Designing a minibinder against a Hyphomicrobiales SGNH esterase

The target is an SGNH hydrolase-type esterase domain-containing protein from Hyphomicrobiales.

Target sequence: MTLAMSLRRFMLCLLLALAAPAAAEADEVRIIGDSIGEGVHLASRVPSPANRFNVAIYTSNIFEQIQQMPHGATVVMSLGTNDAVAGALDVQKRVEAIVAAADAQGIKLYWLGPPCVLKPWESNSKKLDELLQAQLAGGPVTYISLQEPSFCDRSLHAGDGVHFTMAGYDRMWQKAATVAGLPVVVASASEHASALSDPREGAHKKHRRRRVHHTPPPPTTSAPQ

Starting minibinder: MELTEEEKLKFIREAFASLPELSRVMSKVFSSDEELTEKEKELFLKMMIAKGLVQIEVSKGGTPESQELLAEFLKRFSEFEKEFSAN

Here is the predicted structure of the unmutated complex.
């Protein structure tokens, strides 16, 4: 009787010890990439060691961001919107290099593609989404399309028709977190009340209590990239 | 794929000369439904590349010449972003 109870305590302690490393890995989540990624980062409440958003597939600074990631981290990366603006869709070699960099860093990379936008260059965003989905299929980087019809909804976009409301970014985060097997943290309105404004706002002129949710700042106050 | 230090600095200097035009291009992207011309697309891409190179060089510390160029670029780009946001 006493020996059997001692063995159960030993087995329980051993099981708890084996579970601890998995819990520690769940805390290593990072969000990188472009300004869409910055919005997703705010909705996620994931810690970020550096705020270096404003990246394209065609730019070299994504490799610096990848190289700063902890080994074994789960990394959600938003890229493609700035390439779509420029119509720079011949990206296959760059995508291969990004996949190789993620492998070399030992990260689990989840790629949020260019979302639906309310601009004439949306056709580029959609083409790039199709190209990325095809190229990344079956590979070690998981592609997450943001071209589903709900992201075309004007109510989810900021005034510029390119960036999103916090509700839009939260939906992107929920999709990414579900695909990556991460816990979804529901941000409360009170946690965002202290921010006073959109974090990409270039001025404080809209820094007051807002009583209307869909009164976006005039075009001059949208935080362009 | 990888640029030499001389090529990076040349690219940044050329992009620096194009900063005044970028305001009009950014306004087209975010404040209108107009399509960019091929030259405007090229400028937008050039500026994204230049900004990325500046960010990398700032993280590395750079050479004295590159640090001076980067500081001036960042100053002018910040002034430009303020003008764009005010429009």
């Amino acid at each position: 009787m006493t020996l059997a109870m001692s063995l159960r305590r030993f087995m329980l302690c051993l099981l708890l010890a084996l579970a601890a490393p998995a819990a520690a890995e769940a805390d290593e989540v990072r969000i990188i990439g472009d300004s869409i990624g910055e919005g997703v980062h705010l909705a996620s409440r994931v810690p970020s060691p550096a705020n270096r958003f404003n990246v394209a597939i065609y730019t070299s600074n994504i490799f610096e961001q990848i190289q700063q990631m902890p080994h074994g981290a789960t990394v959600v990366m938003s890229l493609g919107t700035n390439d779509a603006v420029a119509g720079a869709l011949d990206v296959q070699k760059r995508v291969e290099a990004i996949v190789a960099a993620a492998d070399a860093q030992g990260i689990k990379l989840y790629w949020l593609g260019p979302p639906c936008v309310l601009k004439p260059w949306e056709s580029n965003s959609k083409k790039l989404d199709e190209l990325l989905q095809a190229q990344l299929a079956g590979g070690p980087v998981t592609y997450i399309s943001l071209q589903e019809p709900s992201f075309c909804d004007r109510s989810l976009h900021a005034g510029d028709g390119v960036h999103f409301t916090m509700a839009g970014y939260d939906r992107m985060w929920q999709k990414a977190a579900t695909v990556a097997g991460l816990p979804v943290v529901v941000a409360s309105a009170s946690e965002h009340a202290s921010a006073l404004s959109d974090p990409r706002e270039g001025a404080h002129k809209k820094h007051r209590r807002r009583r209307v949710h869909h009164t976006p700042p005039p075009p001059t106050t949208s935080a362009p990239q | 794929m990888e640029l030499t230090e001389e090529e990076k600095l040349k690219f940044i200097r050329e992009a620096f000369a194009s900063l005044p035009e970028l305001s009009r291009v950014m306004s087209k992207v975010f404040s209108s439904d107009e399509e960019l011309t091929e030259k405007e697309k090229e400028l937008f891409l050039k500026m994204m590349i230049a900004k990325g190179l500046v960010q990398i060089e700032v993280s590395k510390g750079g050479t004295p010449e590159s640090q001076e160029l980067l500081a001036e670029f960042l100053k002018r780009f910040s002034e430009f972003e303020k003008e764009f946001s005010a429009n």

Every structure and every effect on binding described here is computed rather than measured.

The first round is S23D+S85D. Binder S23, in helix 1, has no steady target contact, and loop residue S85 only grazes target T220 and T221. Predicted binding is unchanged. The binder repositions, but neither aspartate finds a lasting partner, so the starting design remains the template.

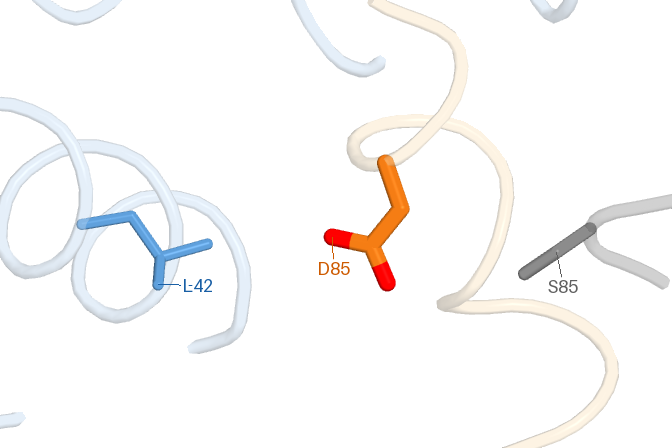
S85D near target L42, with the old binder overlaid on the new pose; in close-ups the old side chain is gray, the new one orange and target residues blue. In every panel, a dashed line is a polar contact in that particular model; the description keeps to bonds found in a majority of the models.

Next comes M48F+S59G, both in helix 2. Binder M48 rests against target N82, while S59 brushes target E64. The pair is predicted to diminish binding. F48 reaches target N54, V55 and T59 as well as N82, but binder I56 loses E64. The rigid ring may fit poorly, or glycine may weaken the helix.

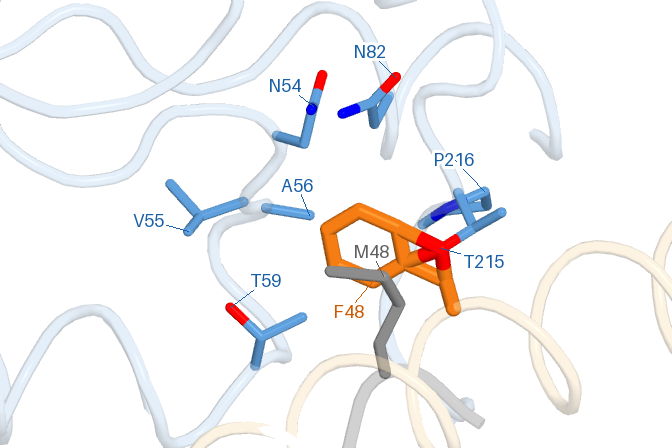
M48F with target N54, V55, T59 and N82.

In K41I+A86I, binder K41 of helix 2 lies against target A86, while the binder's own A86 has no steady contact. This variant is far less likely to bind, by the model. No reliable arrangement of the complex emerges, so contacts cannot explain the loss or assign it to either isoleucine.

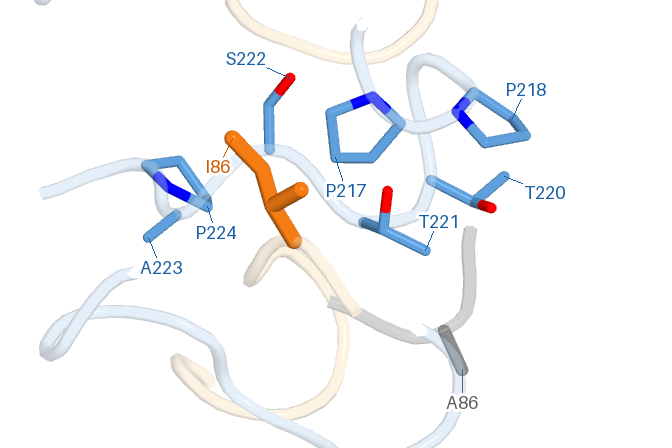
A86I near target P217, T220 and P224, with the variant overlaid on the earlier design's pose.

Round four, E35K+K41E, reverses two charges. Binder E35 sits against target P120, and K41 against target A86. The variant comes out behind in the prediction. Both contacts survive, although binder I56 leaves target E64. The swapped charges may suit their surroundings less well, but the contacts give no clear reason.

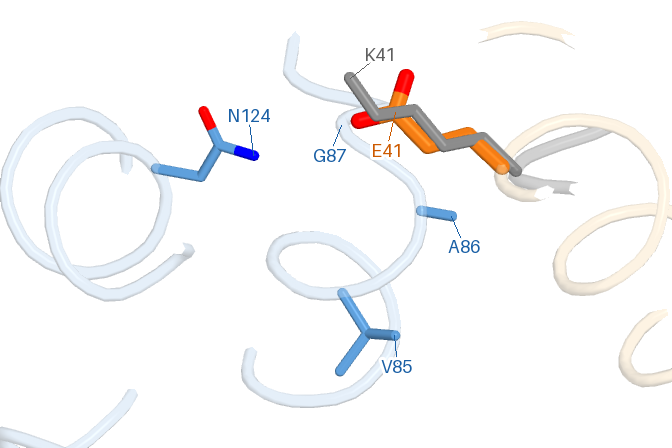
K41E with target V85, A86 and G87.

A86S+N87L alters the binder's last two residues, neither of which holds the target steadily. Predicted binding stays about level. The complex shifts, yet neither serine nor leucine picks up a stable contact, and the template is retained.

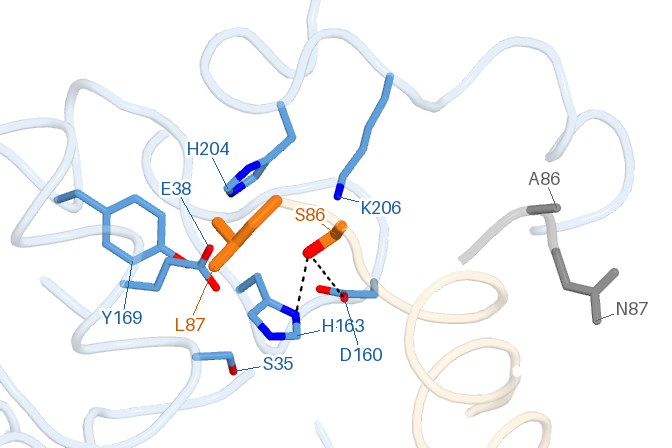
A86S+N87L near target E38, D160, H163 and Y169, with the old binder overlaid on the new pose.

In S32V+F44E, binder S32 makes a backbone hydrogen bond to target K119, and F44 in helix 2 leans on target N82 and V85. The replacements are expected to hurt badly, and the model cannot place the binder with confidence. Putting a charge where an aromatic ring covered valine is a plausible cause, though valine at 32 could also distort its loop.

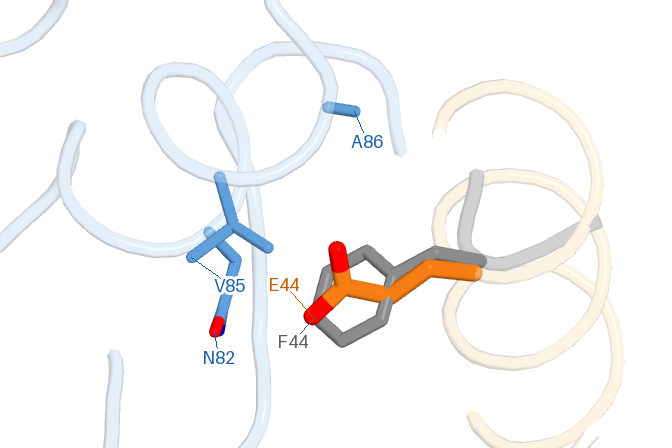
F44E with target N82, V85 and A86, with the variant overlaid on the earlier design's pose.

Round seven is K51W+A86D. Binder K51, in helix 2, lightly touches target N54, and binder A86 has no regular partner. Predicted binding is reduced. Tryptophan lies against A223 and P224 in the target's proline-rich tail, while D86 stays unengaged. That probably flexible tail may be a poor anchor, but the aspartate could share the blame.

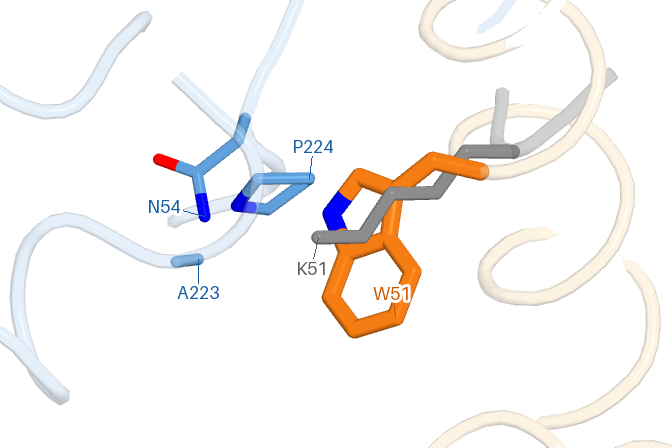
K51W with target N54, A223 and P224.

L22F+N87Y puts aromatic rings at two binder positions without steady target contacts, one in helix 1 and one at the C-terminus. The pair is predicted to boost binding and becomes the template. Y87 only skims target G159, D160, R211 and V212, and F22 has no persistent contact. The interface hardly explains the gain; F22 might act through the binder's own packing.

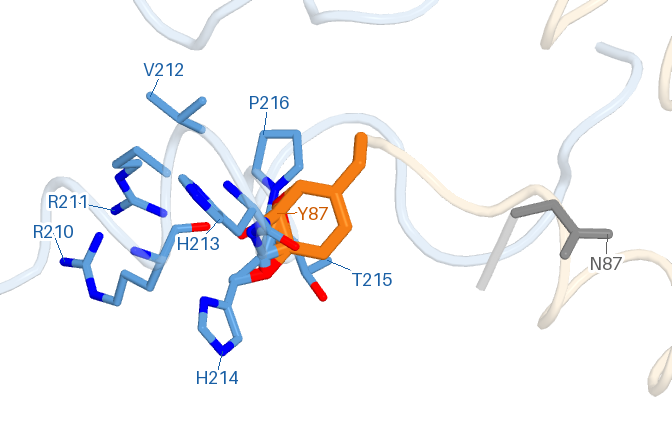
N87Y near target R210, R211 and V212, with the old binder overlaid on the new pose.

K51Q+Y87N follows, replacing a binder lysine that grazes target F53 and N54 and the loosely engaged tyrosine. The prediction is essentially unchanged, so the template stands. Q51 settles against N54, and N87 has no stable partner. Tyrosine may be dispensable, unless the glutamine offsets its loss.

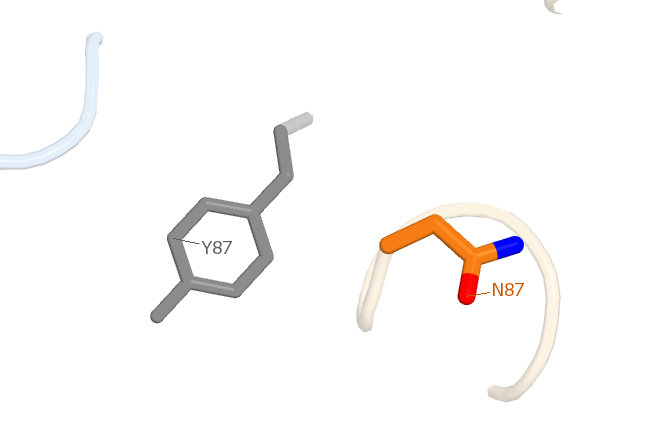
Y87N, with the old binder overlaid on the new pose and no target residue close enough to draw.

Round ten tries L45R+K51Q. Binder L45, in helix 2, lies against target Y58, while K51 again has only a light hold on F53 and N54. Predicted binding is improved, and both replacements enter the template. R45 keeps Y58 and hydrogen-bonds to the backbone of target A86, while Q51 bonds to the backbone of N54. Binder V29 and M48 also regain contacts with target W121 and N82. Long polar side chains seem to suit these loops, whose backbone offers hydrogen bonds, though neither replacement is tested alone.

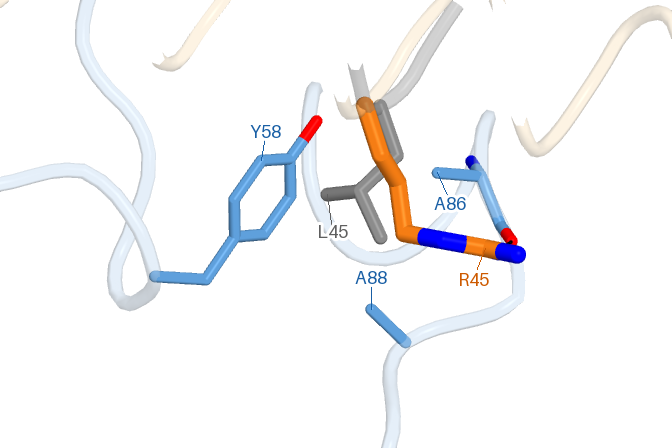
L45R with target Y58, A86 and A88.

In S31D+M48S, binder S31 brushes target K119, and M48 now spreads across target N54, V55, Y58, N82 and A223. The variant comes out even in the prediction and is not carried forward. D31 only skims target K119 and R209. S48 hydrogen-bonds to Y58, perhaps compensating for its smaller surface, while binder Q51 loses its bond to the N54 backbone.

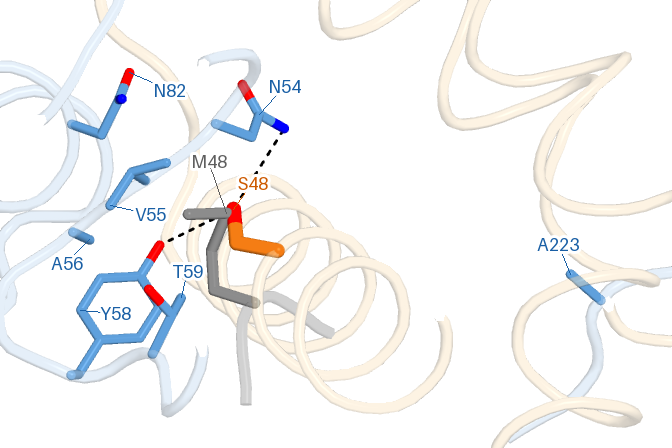
M48S with target N54, V55, Y58 and N82.

The next pair is D33I+F84N. Binder D33 forms a salt bridge with target K119, whereas F84 in helix 3 has no steady target contact. The result is less likely to bind, by the model. I33 merely grazes target P120, N84 finds no partner, and the V29 contact with W121 and the Q51 bond to N54 disappear. Losing the salt bridge is a likely cost, although F84 may also support the fold.

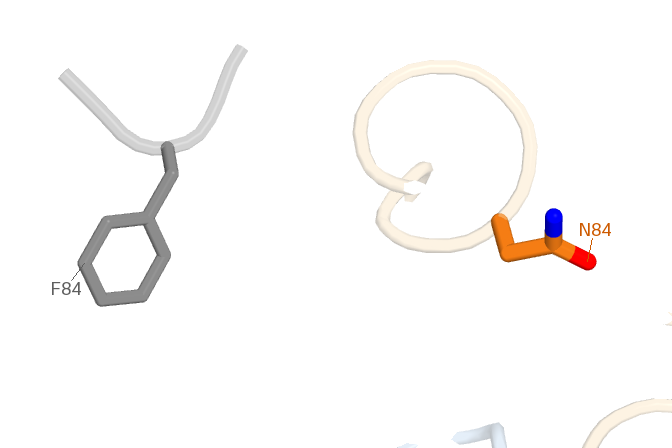
F84N, with the old binder overlaid on the new pose and no target residue close enough to draw.

Round thirteen is R45K+E83F. Binder R45 contacts target Y58 and bonds to the backbone of target A86, while E83 in helix 3 is unengaged. The variant comes out ahead in the prediction and becomes the template. K45 lies along target Y58 and A88 without that bond, and F83 just reaches target H163. As the binder resettles, its Q51 and Q55 gain hydrogen bonds to target N54, and F84 moves against the same residue. The benefit may come from this closer fit around N54.

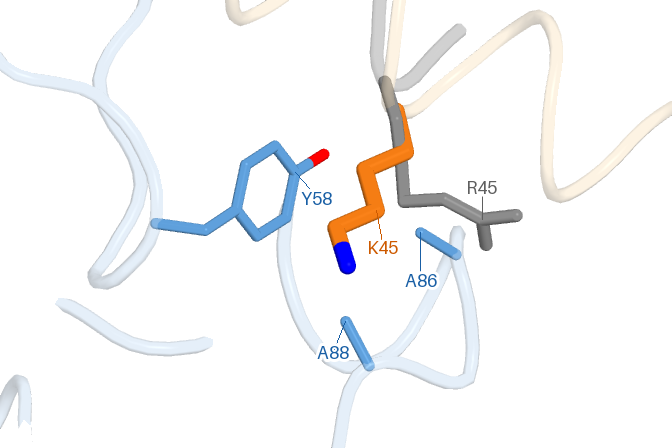
R45K with target Y58, A86 and A88.

In G52R+F77M, binder G52 in helix 2 is in slight contact with target N61, as is F77 in helix 3 with target N54. Predicted binding is sharply reduced. Arginine contacts N61 and forms a salt bridge with target E64, but binder Q51 and Q55 each lose a hydrogen bond to N54, and M77 makes no steady contact. The large side chain may wedge helix 2 away, or removing F77 may loosen the bundle.

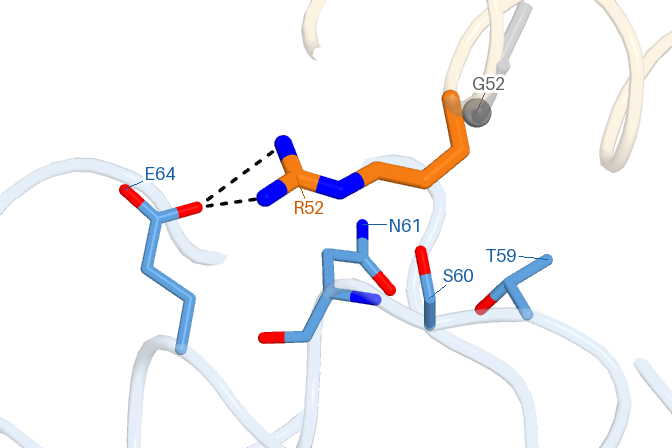
G52R with target T59, S60, N61 and E64.

F30Y+Q55S changes binder F30, which sits against target V162 and H163, and Q55, which contacts target R52 and hydrogen-bonds to N54 and N61. The pair is expected to hurt. Y30 keeps both contacts and adds target D160, but S55 loses all steady contact, and binder Q51 and F84 give up interactions with N54. Serine is probably too short to bridge the two asparagines, though the tyrosine may contribute.

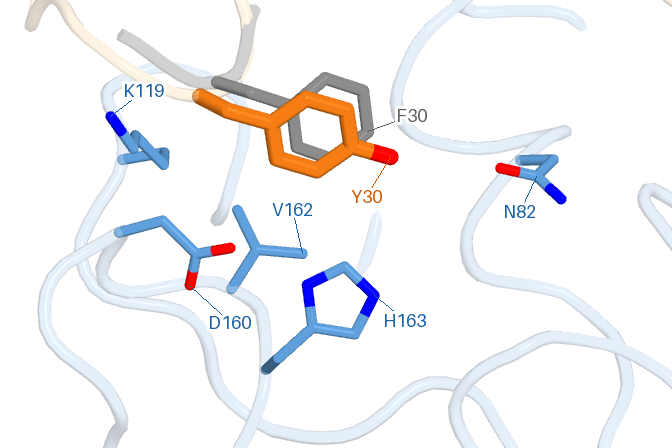
F30Y with target D160, V162 and H163.

The best design is the round-thirteen template, which carries L22F+L45K+K51Q+E83F+N87Y and is predicted to bind far better than the start, with a confidently modelled interface.

Final minibinder: MELTEEEKLKFIREAFASLPEFSRVMSKVFSSDEELTEKEKELFKKMMIAQGLVQIEVSKGGTPESQELLAEFLKRFSEFEKFFSAY

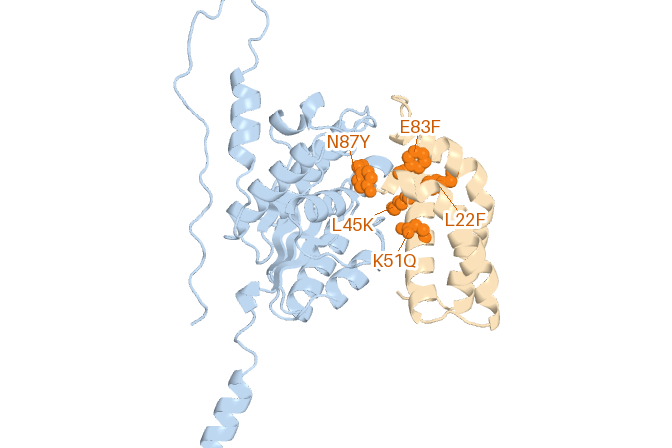
The final complex, with the target pale blue, the binder pale orange and side chains that differ from the start as orange spheres.

The predictions favor a binder that combines hydrophobic contacts with well-placed polar ones. Nonpolar side chains serve at binder V29, against target V85 and W121; at F30, against V162 and H163; and at F44, against N82, V85 and A86. Binder D33 supplies an acid for target K119, which also bonds to the backbone of V29 and S32. Around target Y58, the model favors a long basic residue at binder position 45 alongside M48 and I49, although serine appears tolerable at 48. Glutamines at 51 and 55 provide the reach for hydrogen bonds to target N54 and, from 55, N61. Toward the binder's C-terminus, E81 pairs with target R52, F84 meets N54, the backbone bonds to E38, H163 and Y169, and Y87 rests against L42.

Since replacements came in pairs, the cautions are inferences. The predictions argue against charge at binder position 44, a bulky residue at 52, large rings at 48 or 51, shortening Q55, and giving up D33 or K41. A new contact, even a salt bridge, appears to be a poor trade when it disturbs the hydrogen bonds around target N54.